The starting design is a 116-residue nanobody (VHH) aimed at a bacterial VOC domain-containing protein, and the prediction cannot place it reliably anywhere on that target. All structures and binding outcomes here are computed, not measured.

Target: MSDTTTAATAITGVDATFYLVQDFRRAKAYWCDVMGLTPTLEGDQSVEFTLNDGATFGLYHMSDDSFHASGGVMFTVADVREAVTMYRDRGARIDEEVLDTPFCLMAFGEDTEGNTFILHQRK

Starting nanobody: EVQLQASGGGLVQAGGSLRLSCAASRSTRRMLFFGWYRQAPGKQRELVASIILNGYTEYPDSVKGRFAISRDNAENTVYLQMNSLKPEDTAVYYCNTYVRGGRQFWGQGTQVTVSS

Backbone model:
Amino acid sequence: MSDTTTAATAITGVDATFYLVQDFRRAKAYWCDVMGLTPTLEGDQSVEFTLNDGATFGLYHMSDDSFHASGGVMFTVADVREAVTMYRDRGARIDEEVLDTPFCLMAFGEDTEGNTFILHQRK
Amino acid sequence: EVQLQASGGGLVQAGGSLRLSCAASRSTRRMLFFGWYRQAPGKQRELVASIILNGYTEYPDSVKGRFAISRDNAENTVYLQMNSLKPEDTAVYYCNTYVRGGRQFWGQGTQVTVSS
């Protein structure tokens, strides 16, 4: 079967990025109170945040039998070094080391569920 | 502590290929960032390839399309495939990793010499 991508069938964007979380209350408190995100849509076992660039980031509860931690979200920040200091002072699980490459600054962290993320600043 | 051992360097004619290896003393599954750097005499050390845990790679324009970084977690080894080598690629090549907990580790260098 030949598949031809059309305007109606093409992938044209990413509407949301999310982490699965095991303890929803704990995870929400971390992302809201420590990481400073403000919910824009809340459910009983889910929360979404609309970031300044219009992107949606969310947390969705998954039962213990189905849960697995994930990673790879790169969050944009204007100043990674200042962000690392500020978030660590709030109790964020972010390594103090900032990787400085010709392309970017990166700091590695995780949430209460073991989901890993990167604070990222393009040069 | 992570120890890295870089190998695979040598003398090669311009236009040739080499594959460098960086063997880690610990599981590479927790290596959040891996980089290959090079340093020619009198020059600053420069990054020539990087790969992060999710597989995202970056290359400077001087090597893009010619160099490819890859990792093999089963072998605890990261590779640099270098194709279409030029005399200006002559340098000592170093591997580097970042592991959870905020520490970077460097391997000893391996010499790559590209003759014209």
């Amino acid at each position: 079967m030949s598949d031809t991508t059309t305007a109606a069938t093409a992938i044209t964007g990413v509407d949301a990025t999310f982490y699965l979380v095991q303890d929803f209350r704990r995870a929400k408190a971390y992302w809201c109170d420590v990481m400073g995100l403000t919910p824009t849509l809340e459910g009983d076992q889910s929360v979404e945040f609309t970031l300044n660039d219009g992107a949606t980031f969310g947390l969705y509860h998954m039962s213990d039998d189905s849960f697995h931690a994930s990673g790879g979200v790169m969050f944009t920040v204007a100043d990674v070094r200042e962000a690392v200091t500020m978030y660590r002072d709030r109790g964020a699980r972010i390594d103090e080391e900032v990787l400085d490459t010709p392309f970017c600054l990166m700091a590695f962290g995780e949430d209460t569920e073991g989901n890993t993320f990167i604070l990222h600043q393009r040069k | 502590e992570v120890q890295l051992q870089a190998s695979g360097g040598g003398l090669v004619q311009a236009g040739g290929s080499l594959r460098l290896s960086c063997a880690a003393s610990r599981s590479t599954r927790r290596m959040l960032f891996f980089g290959w750097y090079r340093q020619a005499p009198g020059k600053q050390r420069e990054l020539v390839a990087s790969i992060i845990l999710n597989g995202y790679t970056e290359y400077p324009d001087s090597v893009k399309g010619r160099f490819a970084i890859s990792r093999d977690n089963a072998e605890n080894t990261v590779y640099l495939q270098m194709n279409s080598l030029k005399p200006e690629d002559t340098a000592v090549y170093y591997c580097n990793t970042y592991v959870r907990g905020g520490r970077q580790f460097w391997g000893q260098g391996t010499q790559v010499t590209v003759s014209s």

Numbering is sequential along each chain, not an antibody scheme. Mutations are always in the nanobody, and each design is compared with the template, the best so far.

The first design is Y98D in CDR3, where the tyrosine has no dependable contacts. It comes out behind in the prediction. The nanobody remains unplaced, so contacts cannot say why.

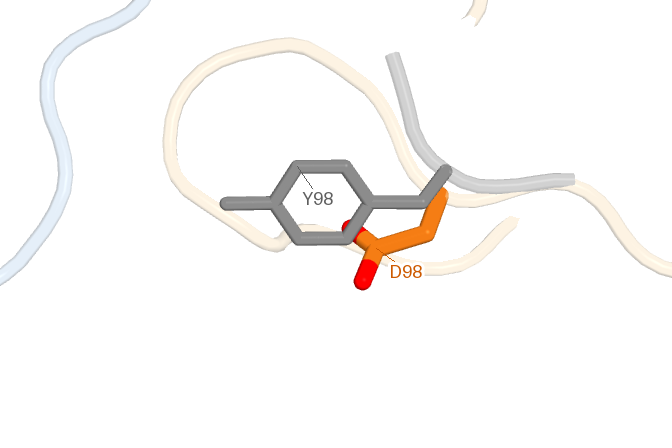
Y98D with the old binder overlaid on the new pose and no target residue close enough to draw; close-ups show old side chains gray, new ones orange and target residues blue. In every panel, a dashed line is a polar contact in that particular model; some don't hold up in repeat predictions, and the text doesn't count them.

Next come F33Y in CDR1, N54S and Y59W in CDR2, and G101N in CDR3, none at a position with known partners. The predicted effect is negative. No pose settles, and the mutations cannot be judged separately.

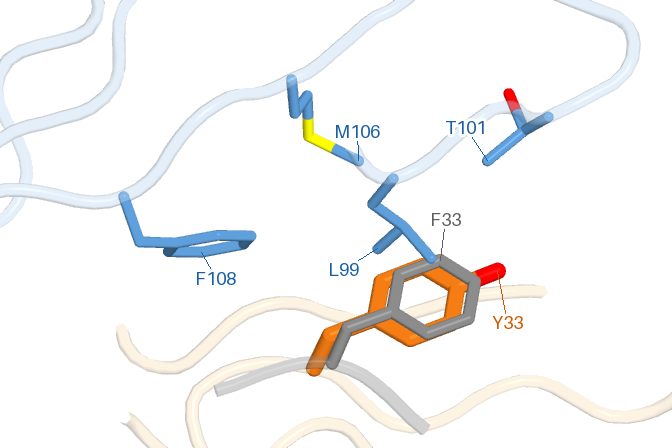
F33Y with target L99, T101, M106 and F108.

I52M swaps a branched CDR2 side chain, also without a defined partner, for a longer, flexible one. The design falls behind in the prediction and still has no reliable placement, so the starting sequence stays.

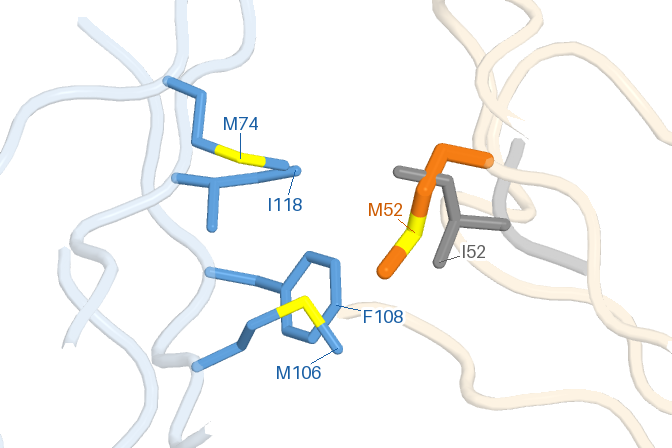
I52M with target M74, M106, F108 and I118.

L32E puts a charge in CDR1, in place of a leucine with no established contact. The predicted effect is strongly positive, and this becomes the template. A credible pose appears, with E32 against target F108. That contact hardly explains the gain; perhaps the carboxylate favors a useful loop shape while the side chain's carbons meet the ring.

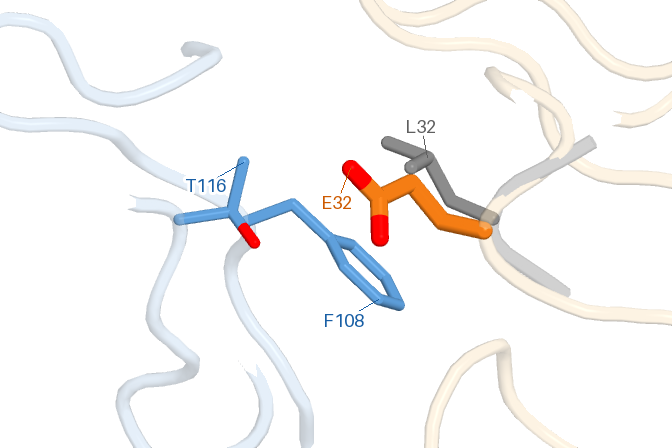
L32E with target F108 and T116.

E58I replaces a CDR2 glutamate that rests on target F103. It comes out far behind in the prediction. The pose dissolves, although isoleucine might seem a natural partner for an aromatic ring. Glutamate may offer a shape or polarity that this contact alone does not reveal.

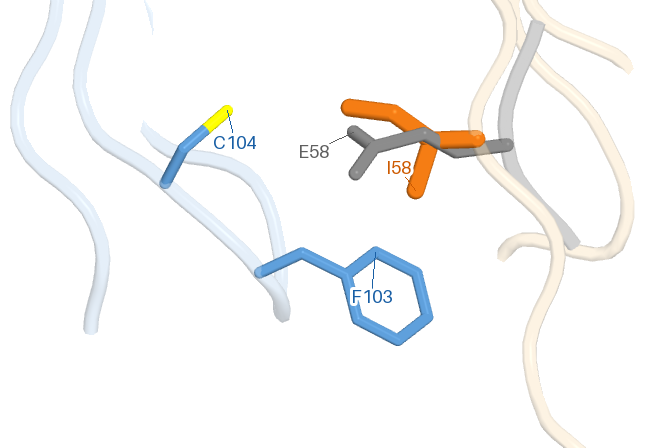
E58I with target F103 and C104.

I52V trims a methyl group from a residue touching target M74 and M106. This design comes out ahead in the prediction and takes over as template. Valine keeps only M106, so a smaller hydrophobe plausibly lets the surrounding surfaces fit better.

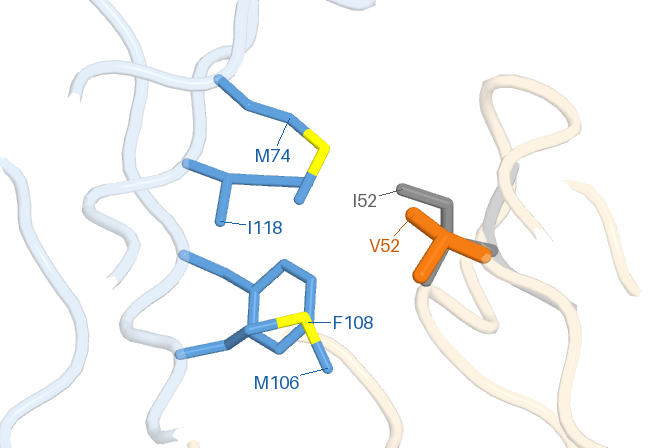
I52V with target M74, M106, F108 and I118.

E32V, Y98M, R100K and G102R are tried together. E32 lies against target F108. In CDR3, Y98 hydrogen-bonds to target D95 and the E97 backbone while contacting E97, L99 and F108. R100 forms salt bridges with target D95 and E110 and lies along F108 and G109, and G102 grazes D95 and E97. The predicted effect is strongly negative. The placement is lost, possibly because methionine and lysine cannot reproduce that polar network, though no mutation is isolated.

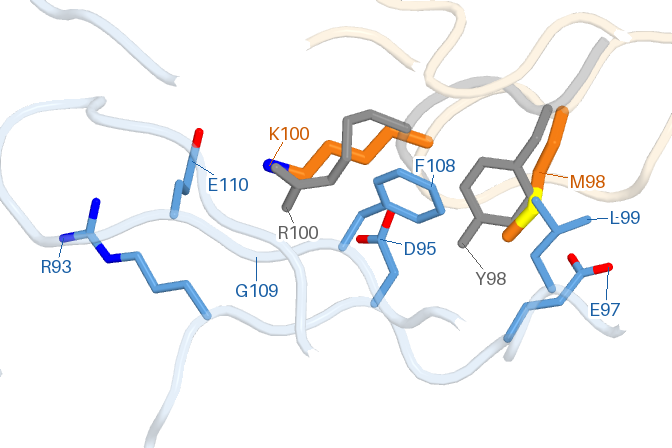
R100K and Y98M with target R93, D95, E97, L99, F108, G109 and E110.

L53N changes a CDR2 leucine with no lasting target contact. The prediction is essentially unchanged, and the template stays. Asparagine finds no partner either, which probably explains the indifference.

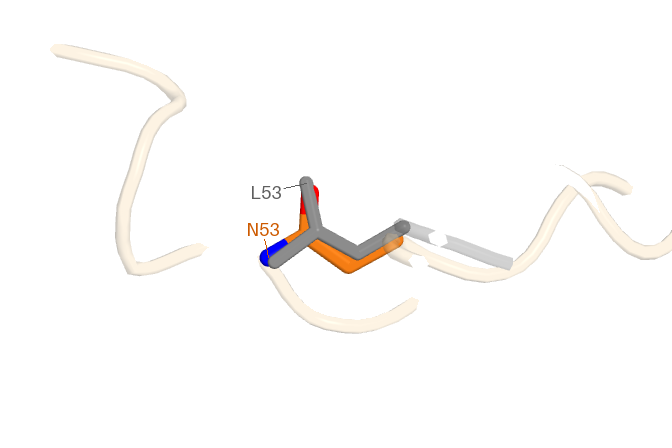
L53N, with no target residue near enough to draw.

F33Y alone adds a hydroxyl to a ring seated on target L99, T101 and M106. It comes out level in the prediction and is not kept. Tyrosine has the same partners, suggesting that the ring does the work. Elsewhere, nanobody Q104 gains a hydrogen bond to target E97, to no evident benefit.

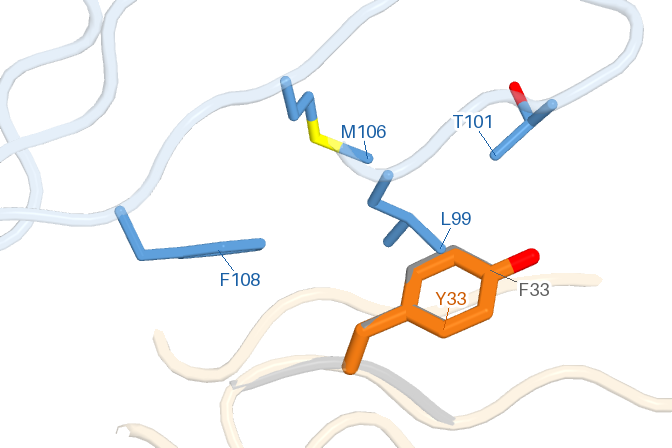
F33Y with target L99, T101, M106 and F108.

The next design combines E32R, V52T, E58R and G101E. The first three positions touch target F108, M106 and F103 respectively, and the G101 backbone hydrogen-bonds to target D95. It lands far behind in the prediction. No dependable pose survives. Reversed charges, a polar group by M106 or an acid near D95 could each be responsible.

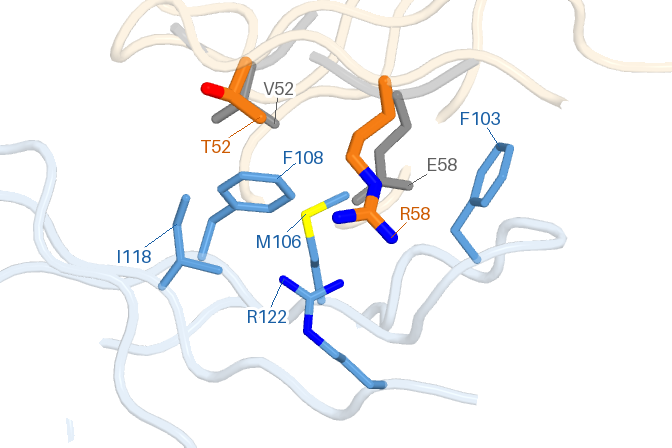
E58R and V52T overlaid on the earlier design's pose, with target F103, M106, F108, I118 and R122.

M31I in CDR1 is combined with F33Y, L53N and the CDR2 mutation Y56F. M31 and L53 have no persistent contacts, F33 sits on target L99, T101 and M106, and Y56 touches target M74 and hydrogen-bonds to R122. The predicted effect is positive, and the whole set enters the template. I31 and N53 stay unengaged, Y33 keeps the ring's partners, and F56 retains M74 without the hydrogen bond. F33Y and L53N were neutral alone, which points to M31I, Y56F or the combination, but the contacts do not explain the gain.

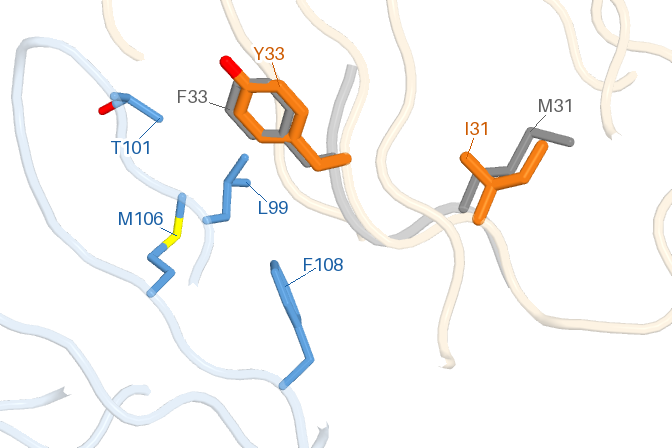
F33Y and M31I with target L99, T101, M106 and F108.

R30S shortens a CDR1 arginine that only skims target T116. The predicted effect is negligible, so R30 stays. Serine loses that touch while nanobody R100 settles against target E110, suggesting that position 30 is peripheral.

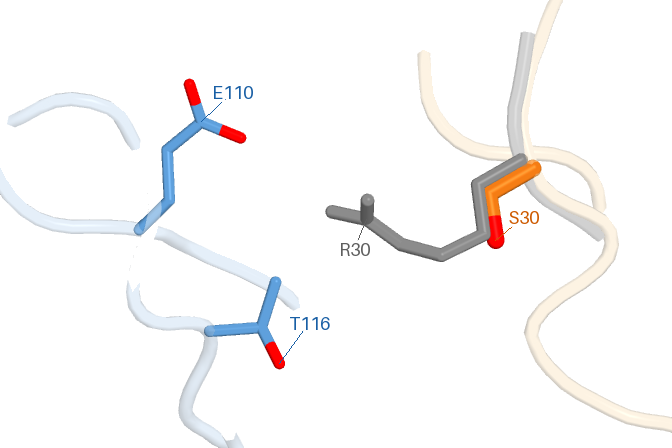
R30S with target E110 and T116.

V99E introduces an acid at a CDR3 position in marginal contact with target D95. It comes out about even in the prediction and is not adopted. The contact stays marginal, though nanobody G102 loses a backbone hydrogen bond to D95. The side chain probably points away from the acidic patch.

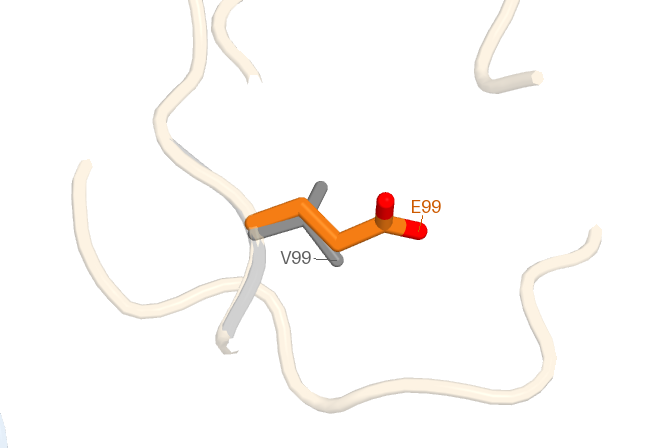
V99E, with no target residue within drawing range.

N54T, E58D, Y98F and Q104S follow as a set. N54 touches target G72 and hydrogen-bonds to its backbone, E58 meets target F103, Y98 bonds to target D95 and the E97 backbone, and Q104 brushes target E97 and L99. The predicted effect is sharply negative. T54 and F98 keep their packing but lose the hydrogen bonds, D58 still reaches F103, and S104 disengages. T54 and V52 pick up target I118, while R100 slips off F108 and G109. The missing hydrogen bonds are a plausible cause, though none is tested alone.

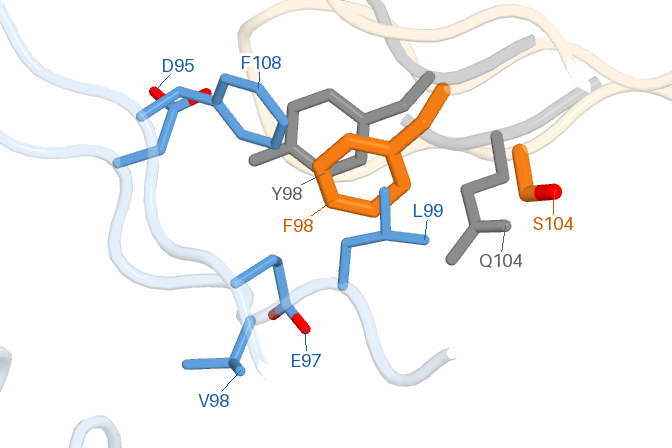
Y98F and Q104S with target D95, E97, V98, L99 and F108.

Another design carries R30K, Y33N, Y59D and Y98P. R30 and Y59 lightly touch target T116 and F103 respectively, while Y33 and Y98 flank target L99, with Y98 also making its hydrogen bonds. This one trails far behind in the prediction. The nanobody loses its placement, likely because central aromatic rings are gone and proline constrains CDR3.

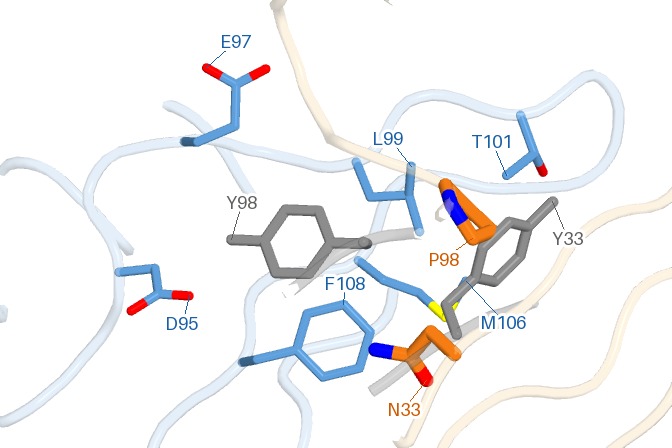
Y98P and Y33N overlaid on the earlier design's pose, with target D95, E97, L99, T101, M106 and F108.

R100V changes only the arginine that salt-bridges target D95 and E110, hydrogen-bonds to the R93 and F108 backbones, and lies along D95, F108 and G109. The predicted effect is strongly negative. Valine merely grazes D95. This acidic site apparently needs arginine's reach, positive charge and hydrogen-bond donors.

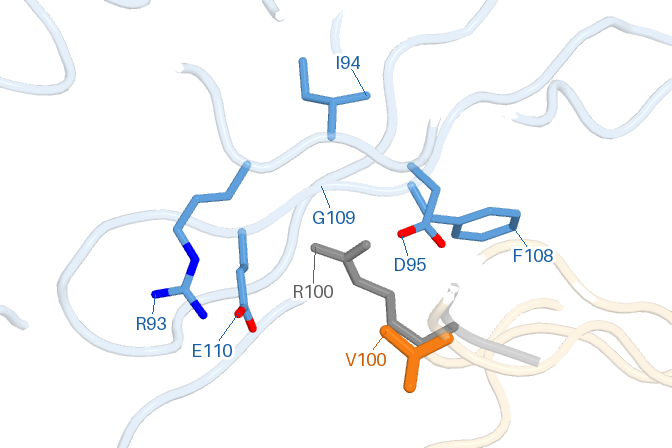
R100V with target R93, I94, D95, F108, G109 and E110.

V52A, E58P, R100G and G101R alter the contacts with target M106 and F103, the R100 network and the G101 backbone bond to target D95. The design comes out far behind in the prediction. Its pose is no longer trustworthy. Losing R100 could be enough, and an arginine one position along does not rescue this combination.

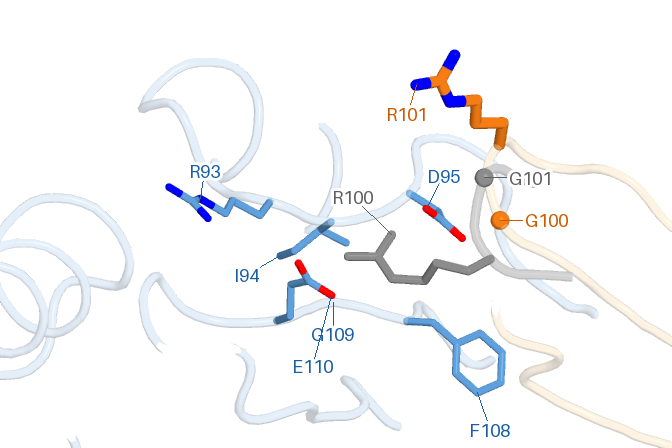
R100G and G101R overlaid on the earlier design's pose, with target R93, I94, D95, F108, G109 and E110.

Y33F, E58M, G101N and G102N change the ring on target L99, T101 and M106, the partner of target F103, and the glycines whose backbones bond to target D95. The predicted effect is heavily negative. F33, M58 and N101 keep their contacts and V52 gains target F108, but N102 loses its bond and only brushes target E97, and Y98 loses its bond to the E97 backbone. Asparagines may distort a turn that suits glycine, though E58M could also contribute.

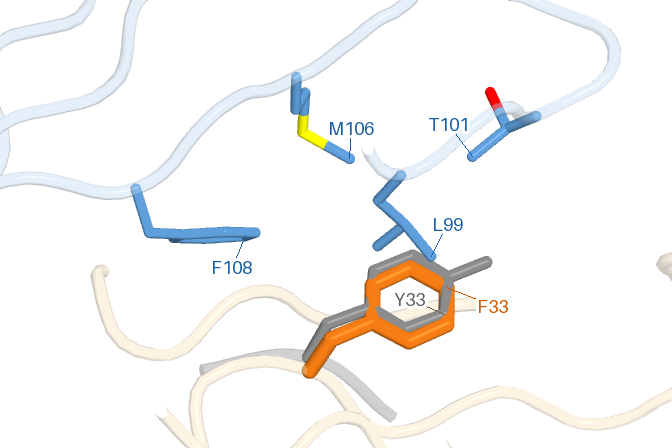
Y33F with target L99, T101, M106 and F108.

The best design overall carries M31I, L32E, F33Y, I52V, L53N and Y56F. It comes out far ahead of the start in the prediction, with a confidently modelled interface.

Final nanobody: EVQLQASGGGLVQAGGSLRLSCAASRSTRRIEYFGWYRQAPGKQRELVASIVNNGFTEYPDSVKGRFAISRDNAENTVYLQMNSLKPEDTAVYYCNTYVRGGRQFWGQGTQVTVSS

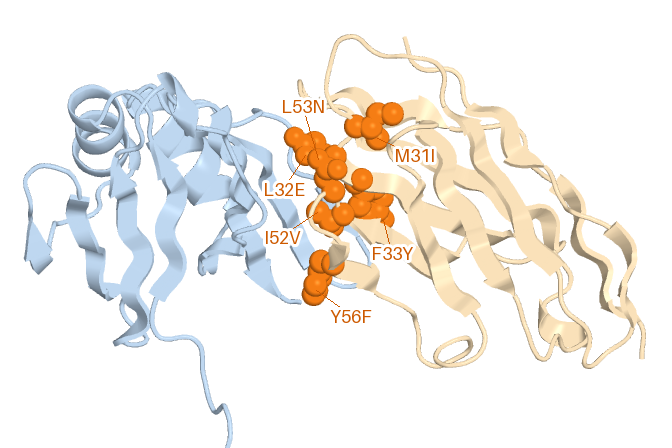
The final complex, with the target pale blue, the binder pale orange and side chains that differ from the start as orange spheres.

For this target, the predictions favor a binder that covers a hydrophobic strand surface and anchors at its acidic edge. At the edge, they favor R100 between target D95 and E110, the clearest single requirement. Y98 and the glycines at 101 and 102 add hydrogen bonds around D95, although their support comes mostly from combined mutations.

On the hydrophobic surface, they favor phenylalanine or tyrosine at 33 over target L99, T101 and M106, a compact valine at 52 against M106, and glutamate at 32 beside F108. Keep E58 by target F103, which framework L47 and P60 also contact, along with N54 at the target G72 backbone and a ring at 56 on M74. Positions 30, 53 and 99 tolerate the swaps tried. The predictions argue against shortening R100, putting isoleucine at 58 or a bulkier residue at 52, and, less directly, stripping the central aromatic rings or crowding the CDR3 glycines.